User: The target is small ribosomal subunit protein bS16 from a Bacteroidota bacterium: MPAIIRLSRHGKKGQAFYHIVVADSRFARDARFIEKIGTYNPRTNPVTVNIKFDRCVDWVSKGAKPSDTMRSILSAQGVMFRSHLQKGVAKGVLTQEQADEKFNKWIADKEVQVNSNKSSTEASRKEAYKKRMAVELTSREARNARRQAKAAAAVPSEETVQVAPQADTSADTSADTPAAEPQA

The starting nanobody, numbered sequentially rather than by an antibody scheme, is: QVQLVESGGGLVQAGGSLRLSCAASGRTFRTYSAAWFRQAPGKEREFVAAVAMFGNTEYADSVKGRFTISRDNAKNTVFLQMNSLKPEDTAVYYCAASEAYNYYTDEYEYDYWGQGTQVTVSS

In silico complex, binder last:
Amino acid sequence: MPAIIRLSRHGKKGQAFYHIVVADSRFARDARFIEKIGTYNPRTNPVTVNIKFDRCVDWVSKGAKPSDTMRSILSAQGVMFRSHLQKGVAKGVLTQEQADEKFNKWIADKEVQVNSNKSSTEASRKEAYKKRMAVELTSREARNARRQAKAAAAVPSEETVQVAPQADTSADTSADTPAAEPQA
Amino acid sequence: QVQLVESGGGLVQAGGSLRLSCAASGRTFRTYSAAWFRQAPGKEREFVAAVAMFGNTEYADSVKGRFTISRDNAKNTVFLQMNSLKPEDTAVYYCAASEAYNYYTDEYEYDYWGQGTQVTVSS
Repeated sequence: MPAIIRLSRHGKKGQAFYHIVVADSRFARDARFIEKIGTYNPRTNPVTVNIKFDRCVDWVSKGAKPSDTMRSILSAQGVMFRSHLQKGVAKGVLTQEQADEKFNKWIADKEVQVNSNKSSTEASRKEAYKKRMAVELTSREARNARRQAKAAAAVPSEETVQVAPQADTSADTSADTPAAEPQA
Repeated sequence: QVQLVESGGGLVQAGGSLRLSCAASGRTFRTYSAAWFRQAPGKEREFVAAVAMFGNTEYADSVKGRFTISRDNAKNTVFLQMNSLKPEDTAVYYCAASEAYNYYTDEYEYDYWGQGTQVTVSS
């Protein structure tokens, strides 16, 4: 097995990002690689995988050995299934048309699942954003009310407490605040 | 390795519709991601819409609800249905493709480009 498929780390410290590379197994430790065939970003939700699909299938079919992590990823993306189908064609168990039909069905099923997951993730992001904006508005209104009350009680001294970090979140935010005034 | 040819552009009245096509030759689109970009005179090229191998799509905010991207893998063709066209949609529209199966919104991630088709929306 002269070729392997593995992740190659490229992010900044604490900001992991990976290239997916094909390398010679004899030089796996040298950072040398034969071809970059994709990227893997574990920091997104959901995790982002972007691969050159036909290149991956070609390498796997030629006997490249994926690492355990890469095998899981390639299996989930259909690379292993497509390679399996092409082996059936080579053995004469399937025609190319039958293999393509089976793969197209797999893609169609995956398409439905991917669209469902994207819609759910988008809805969750929108809801979280609305919550943060509502909290920020409430905090701004409280600061403005304090500023106006202070101005009404004293000589017109402007902006004595307009500064955001004091933007003090005030101690008595809503009683059911989950620790979670994260915006601040 | 992949050649892209756009068609379907032309002159249309505001509020009208056009359907752009992008035909691939030499290789199939089935496993590629594809996108439409546009460039108005004097402006930078901007993202319009994209579709990935698994059918998931993305749109620029300015076209959401009016434009629909789709693909027909049997014909190796990607379409952009443009409805409710506005004069500000006037631009040269470009088809782009990447061997990566998922889409990008950044034009520099696409390696294959068509020559563009002019869309003009008169008011």

Reply: All structures and outcomes here are a model's predictions, plausible but never checked by measurement.

User: What does Y101F do in the binder's CDR3?

Reply: Y101 lies against target V49, N50, I51 and Q77, hydrogen bonding to Q77 and the V49 backbone, while its own backbone bonds to N50 and I51. The mutation is computed to be strongly unfavorable, with no reliable pose. Removing the hydroxyl may strand a large, wholly nonpolar ring beside polar groups.

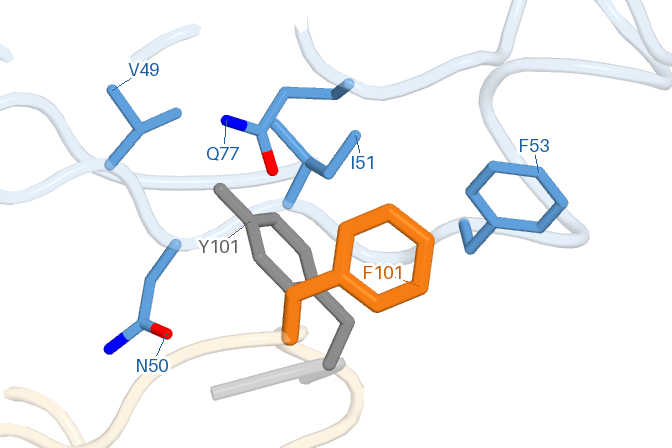
Y101F near target V49, N50, I51 and Q77, with the old side chain gray, the new one orange and target residues blue. Here and below, any dashes link polar atoms that lie close in one sampled model; the text counts only contacts that most of the models share.

User: And R30K, in CDR1?

Reply: R30 hydrogen bonds to N104 on a target helix. This variant underperforms badly in silico and cannot be placed confidently. Lysine keeps the charge, but perhaps misses the geometry of that bond.

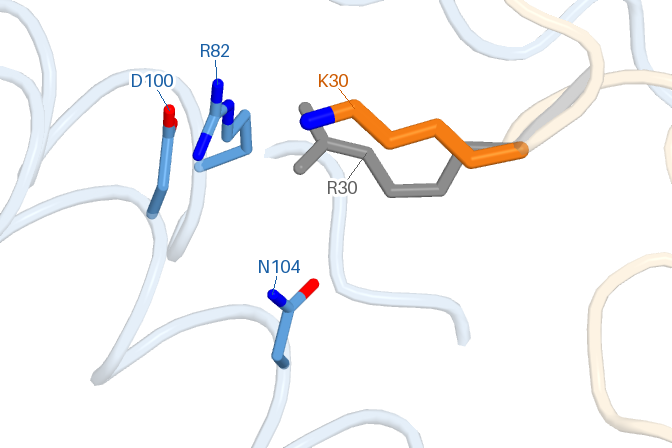
R30K near target R82, D100 and N104.

User: What about R30G?

Reply: It removes the side chain that reaches target N104, and is computed to be highly unfavorable. No dependable complex emerges, so the starting interface may lean on that contact.

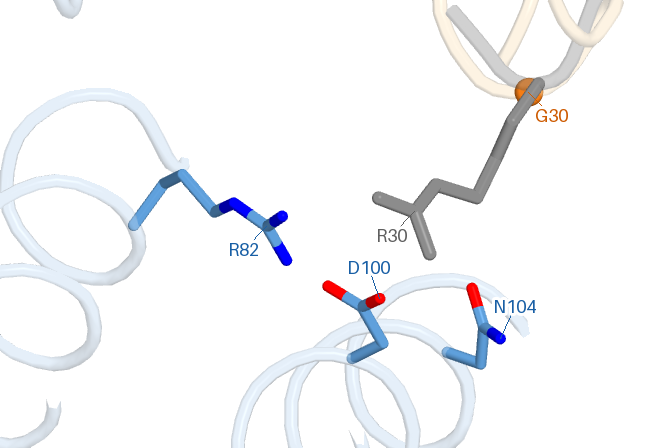
R30G beside target R82, D100 and N104.

User: Suppose R30S comes together with A100W in CDR3.

Reply: R30 has its bond to target N104, while A100 only grazes target N50, I51 and K52. The pair outperforms the start by a wide margin in silico and becomes the working design. The pose shifts: W100 packs on target I37, G38, N50, I51 and K52, Y101 reaches target F53, and S30 just brushes N104. Binder T31 stops packing on target D54, and binder E99 loses its salt bridge to K52. The broad indole plausibly covers strand surface that alanine leaves bare, though neither mutation is tested alone.

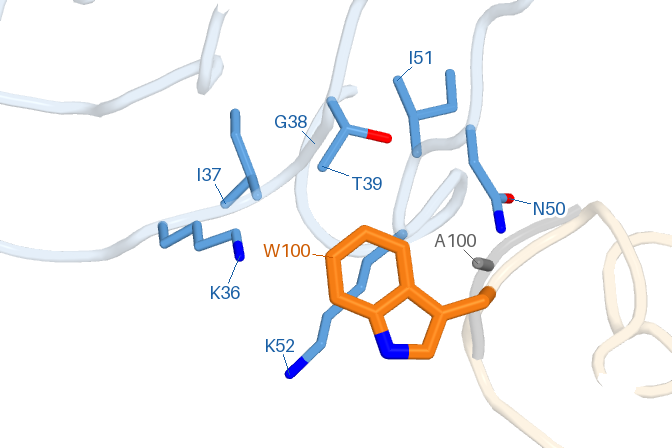
A100W among target I37, G38, N50, I51 and K52.

User: How does E99D fare in CDR3?

Reply: E99 rests against K52 in a target loop. The computed outcome is essentially unchanged, so E99 stays. D99 also touches K52, suggesting either acid suits that lysine, although binder Y101 stops packing on target V49.

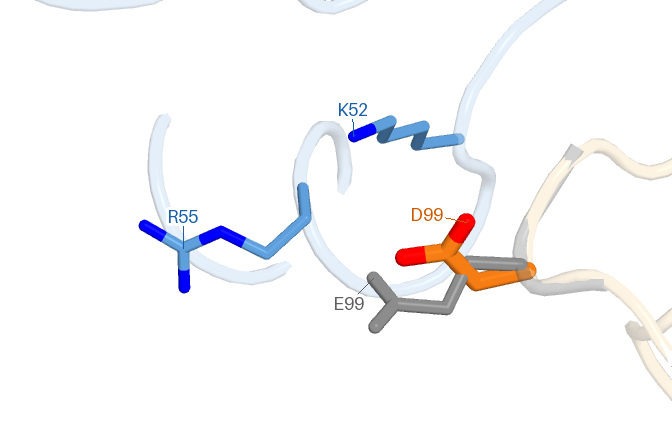
E99D near target K52 and R55.

User: And Y104W, further along that loop?

Reply: Binder Y104 hydrogen bonds to target N50. In silico the variant is level with the working design and is not kept. W104 hardly reaches N50, and binder M53 leaves target F103, but W100 gains target T39. These changes may offset each other.

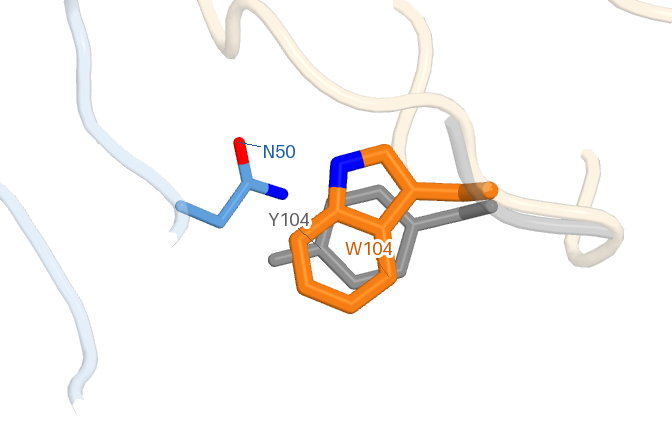
Y104W beside target N50.

User: What happens with Y32R in CDR1?

Reply: Y32 makes only glancing contact with target D54. The mutation is computed to be unfavorable. R32 forms a salt bridge with D54, but the pose moves and binder Y101 loses target F53. An exposed charge pair may not repay that disturbance.

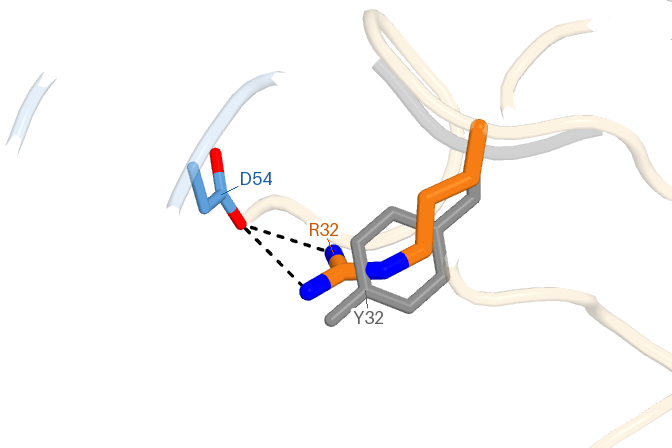
Y32R and target D54, with the old binder laid onto the new pose.

User: What if T28I accompanies Y32R?

Reply: T28, also in CDR1, has no consistent target contact, and Y32 skims target D54. Together the mutations underperform severely in silico, leaving the pose uncertain. Since Y32R alone does less harm, isoleucine seems to add to it, for reasons the contacts do not reveal.

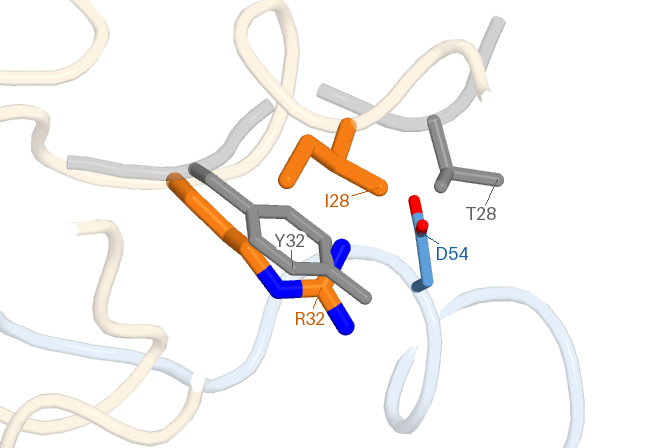
T28I and Y32R, shown with target D54.

User: What does Y101D do?

Reply: Y101 now spans target V49, N50, I51, F53 and Q77. The mutation is computed to be about neutral and is not adopted. D101 keeps the backbone pairing with I51, adds a bond to that residue's backbone and still bonds to Q77. Those polar contacts may make up for the missing ring.

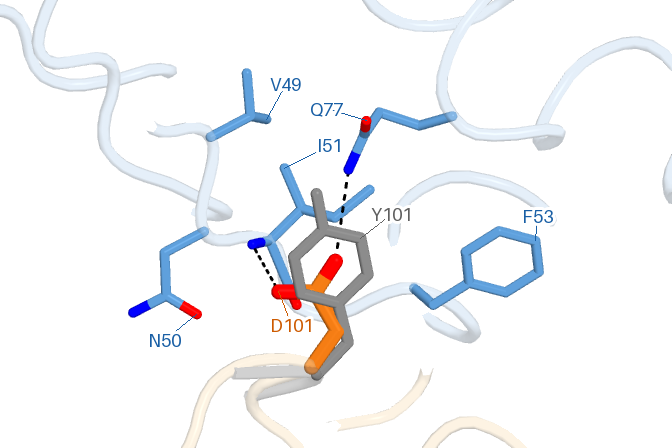
Y101D among target V49, N50, I51, F53 and Q77.

User: How about Y32T with F54K in CDR2?

Reply: Binder Y32 is at the fringe of target D54, while binder F54 packs on W106, I107 and K110 of a target helix. This combination is computed to be very unfavorable, with no credible pose. Lysine might suit that greasy patch poorly and repel K110, but either mutation could be responsible.

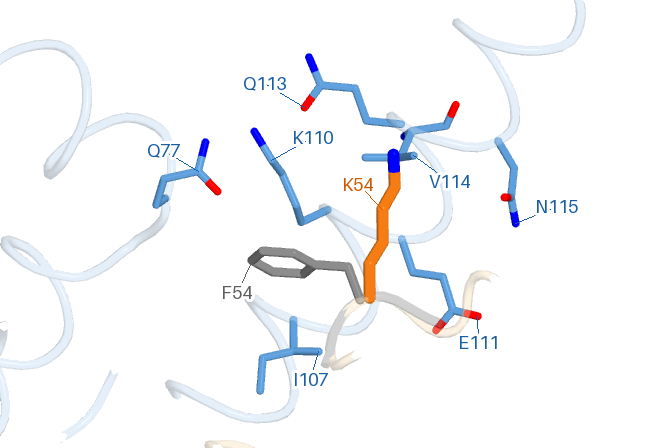
F54K near target Q77, I107, K110 and E111.

User: And R27P in CDR1 with F54S?

Reply: R27 has no stable target contact, and F54 sits on target W106, I107 and K110. The variant greatly underperforms in silico, and its placement is unresolved. Serine would cover little of the patch and proline could distort CDR1; their effects cannot be separated.

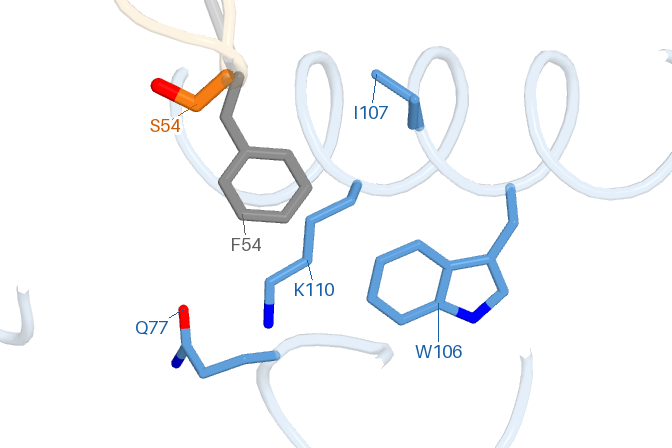
F54S beside target Q77, W106, I107 and K110.

User: What about Y32D with F54L?

Reply: These replace the ring grazing target D54 and the ring on the target's W106 patch. The computed effect is again strongly unfavorable, without a trustworthy pose. Aspartate could repel D54, or leucine could fit less well than a flat ring.

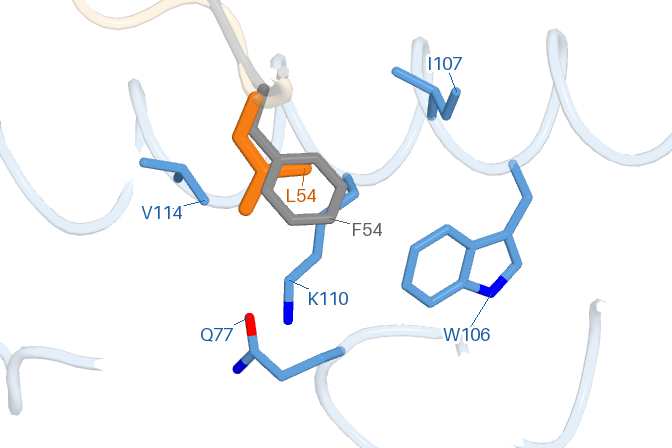
F54L near target Q77, W106, I107 and K110.

User: What does W100F give?

Reply: W100 covers target I37, G38, N50, I51 and K52. Phenylalanine underperforms it heavily in silico, and the model finds no convincing arrangement. A smaller ring probably cannot span this surface, which supports a real role for tryptophan in the earlier gain.

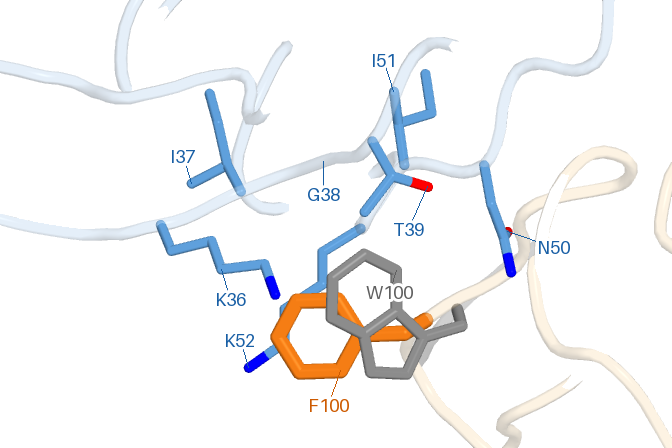
W100F among target I37, G38, N50, I51 and K52.

User: And E107D in CDR3?

Reply: Binder E107 makes no lasting contact with the target. The mutation is computed to be favorable and joins the working design. D107 has no steady contact either, and binder M53 loses target F103, so the contacts do not explain the gain.

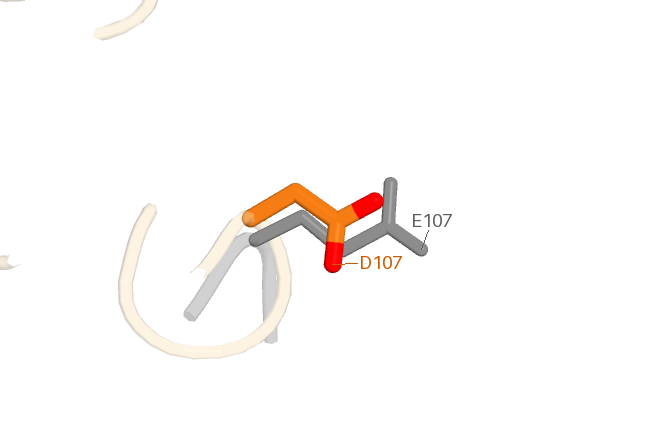
E107D, with no target residue close enough to draw.

User: How does Y101D behave with D107 in place?

Reply: Y101 still touches target V49, N50, I51, F53 and Q77. Here the variant underperforms in silico. D101 keeps its I51 contacts and binder M53 regains target F103, but this time there is no bond to Q77, which may account for the difference.

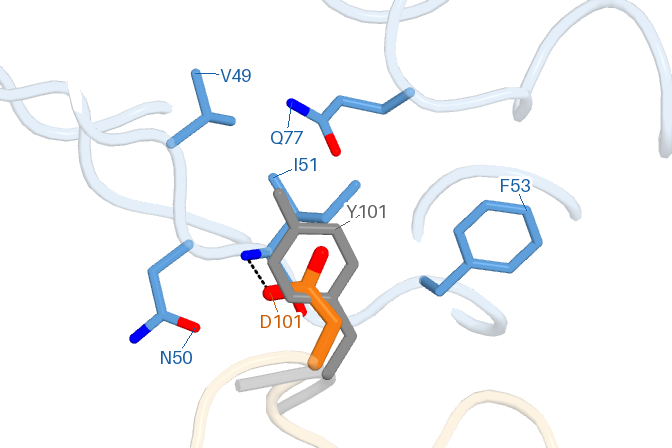
Y101D beside target V49, N50, I51, F53 and Q77.

User: What about F54G by itself?

Reply: Binder F54 now packs on target Q77 as well as W106, I107 and K110. Removing its side chain is computed to be highly unfavorable, and no clear pose remains. This single mutation suggests the ring is an anchor, consistent with the paired variants at this position.

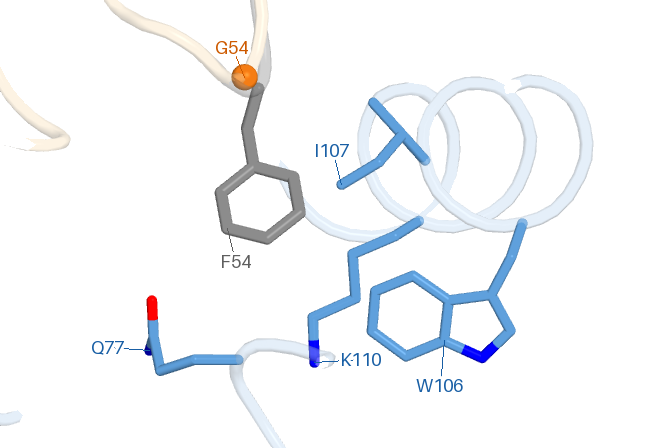
F54G near target Q77, W106, I107 and K110.

User: And Y101T?

Reply: Y101 packs across target V49, N50, I51, F53 and Q77, with bonds to all but F53. The variant outperforms the working design in silico and replaces it. T101 gives up V49 and Q77, but keeps the backbone bonds to N50 and I51, adds a bond to the I51 backbone and packs on I51 and F53. Binder S30 now bonds to target N104, and binder T31 and M53 reach target F103, although T31 loses its bond to target D54. Threonine probably fits because it offers both a hydroxyl and a compact packing surface.

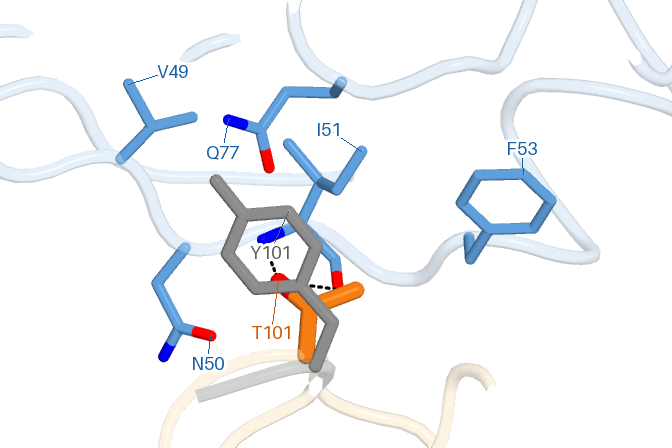
Y101T among target V49, N50, I51, F53 and Q77.

User: Which design is best overall?

Reply: The one carrying R30S, A100W, Y101T and E107D. It far outperforms the start in silico, with a confidently predicted interface: QVQLVESGGGLVQAGGSLRLSCAASGRTFSTYSAAWFRQAPGKEREFVAAVAMFGNTEYADSVKGRFTISRDNAKNTVFLQMNSLKPEDTAVYYCAASEWTNYYTDDYEYDYWGQGTQVTVSS

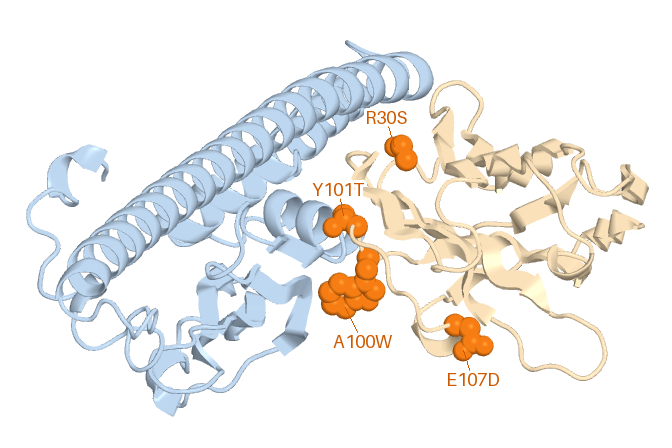
The final complex, with the target pale blue, the binder pale orange and side chains that differ from the start as orange spheres.

User: What does this target want from a binder?

Reply: The predictions favor two aromatic anchors: tryptophan at binder position 100, across target I37, G38 and N50 to K52, and phenylalanine at 54, against target Q77, W106 and K110. At 101 they favor threonine, compact and polar, with the binder backbone bonding to target N50 and I51.

Around these, binder T31 and M53 cover target F53 and F103, S30 bonds to target N104, and N102 and Y104 meet target N50. In the final model, binder R27 and E99 form salt bridges with target D54 and K52, respectively. Either acid serves at 99, and aspartate is preferred at 107 for unclear reasons.

The predictions argue against shrinking either anchor, against arginine at 32 despite its salt bridge, and against aspartate at 101 alongside D107. In the starting design, they also disfavor phenylalanine at 101 and lysine or glycine at 30.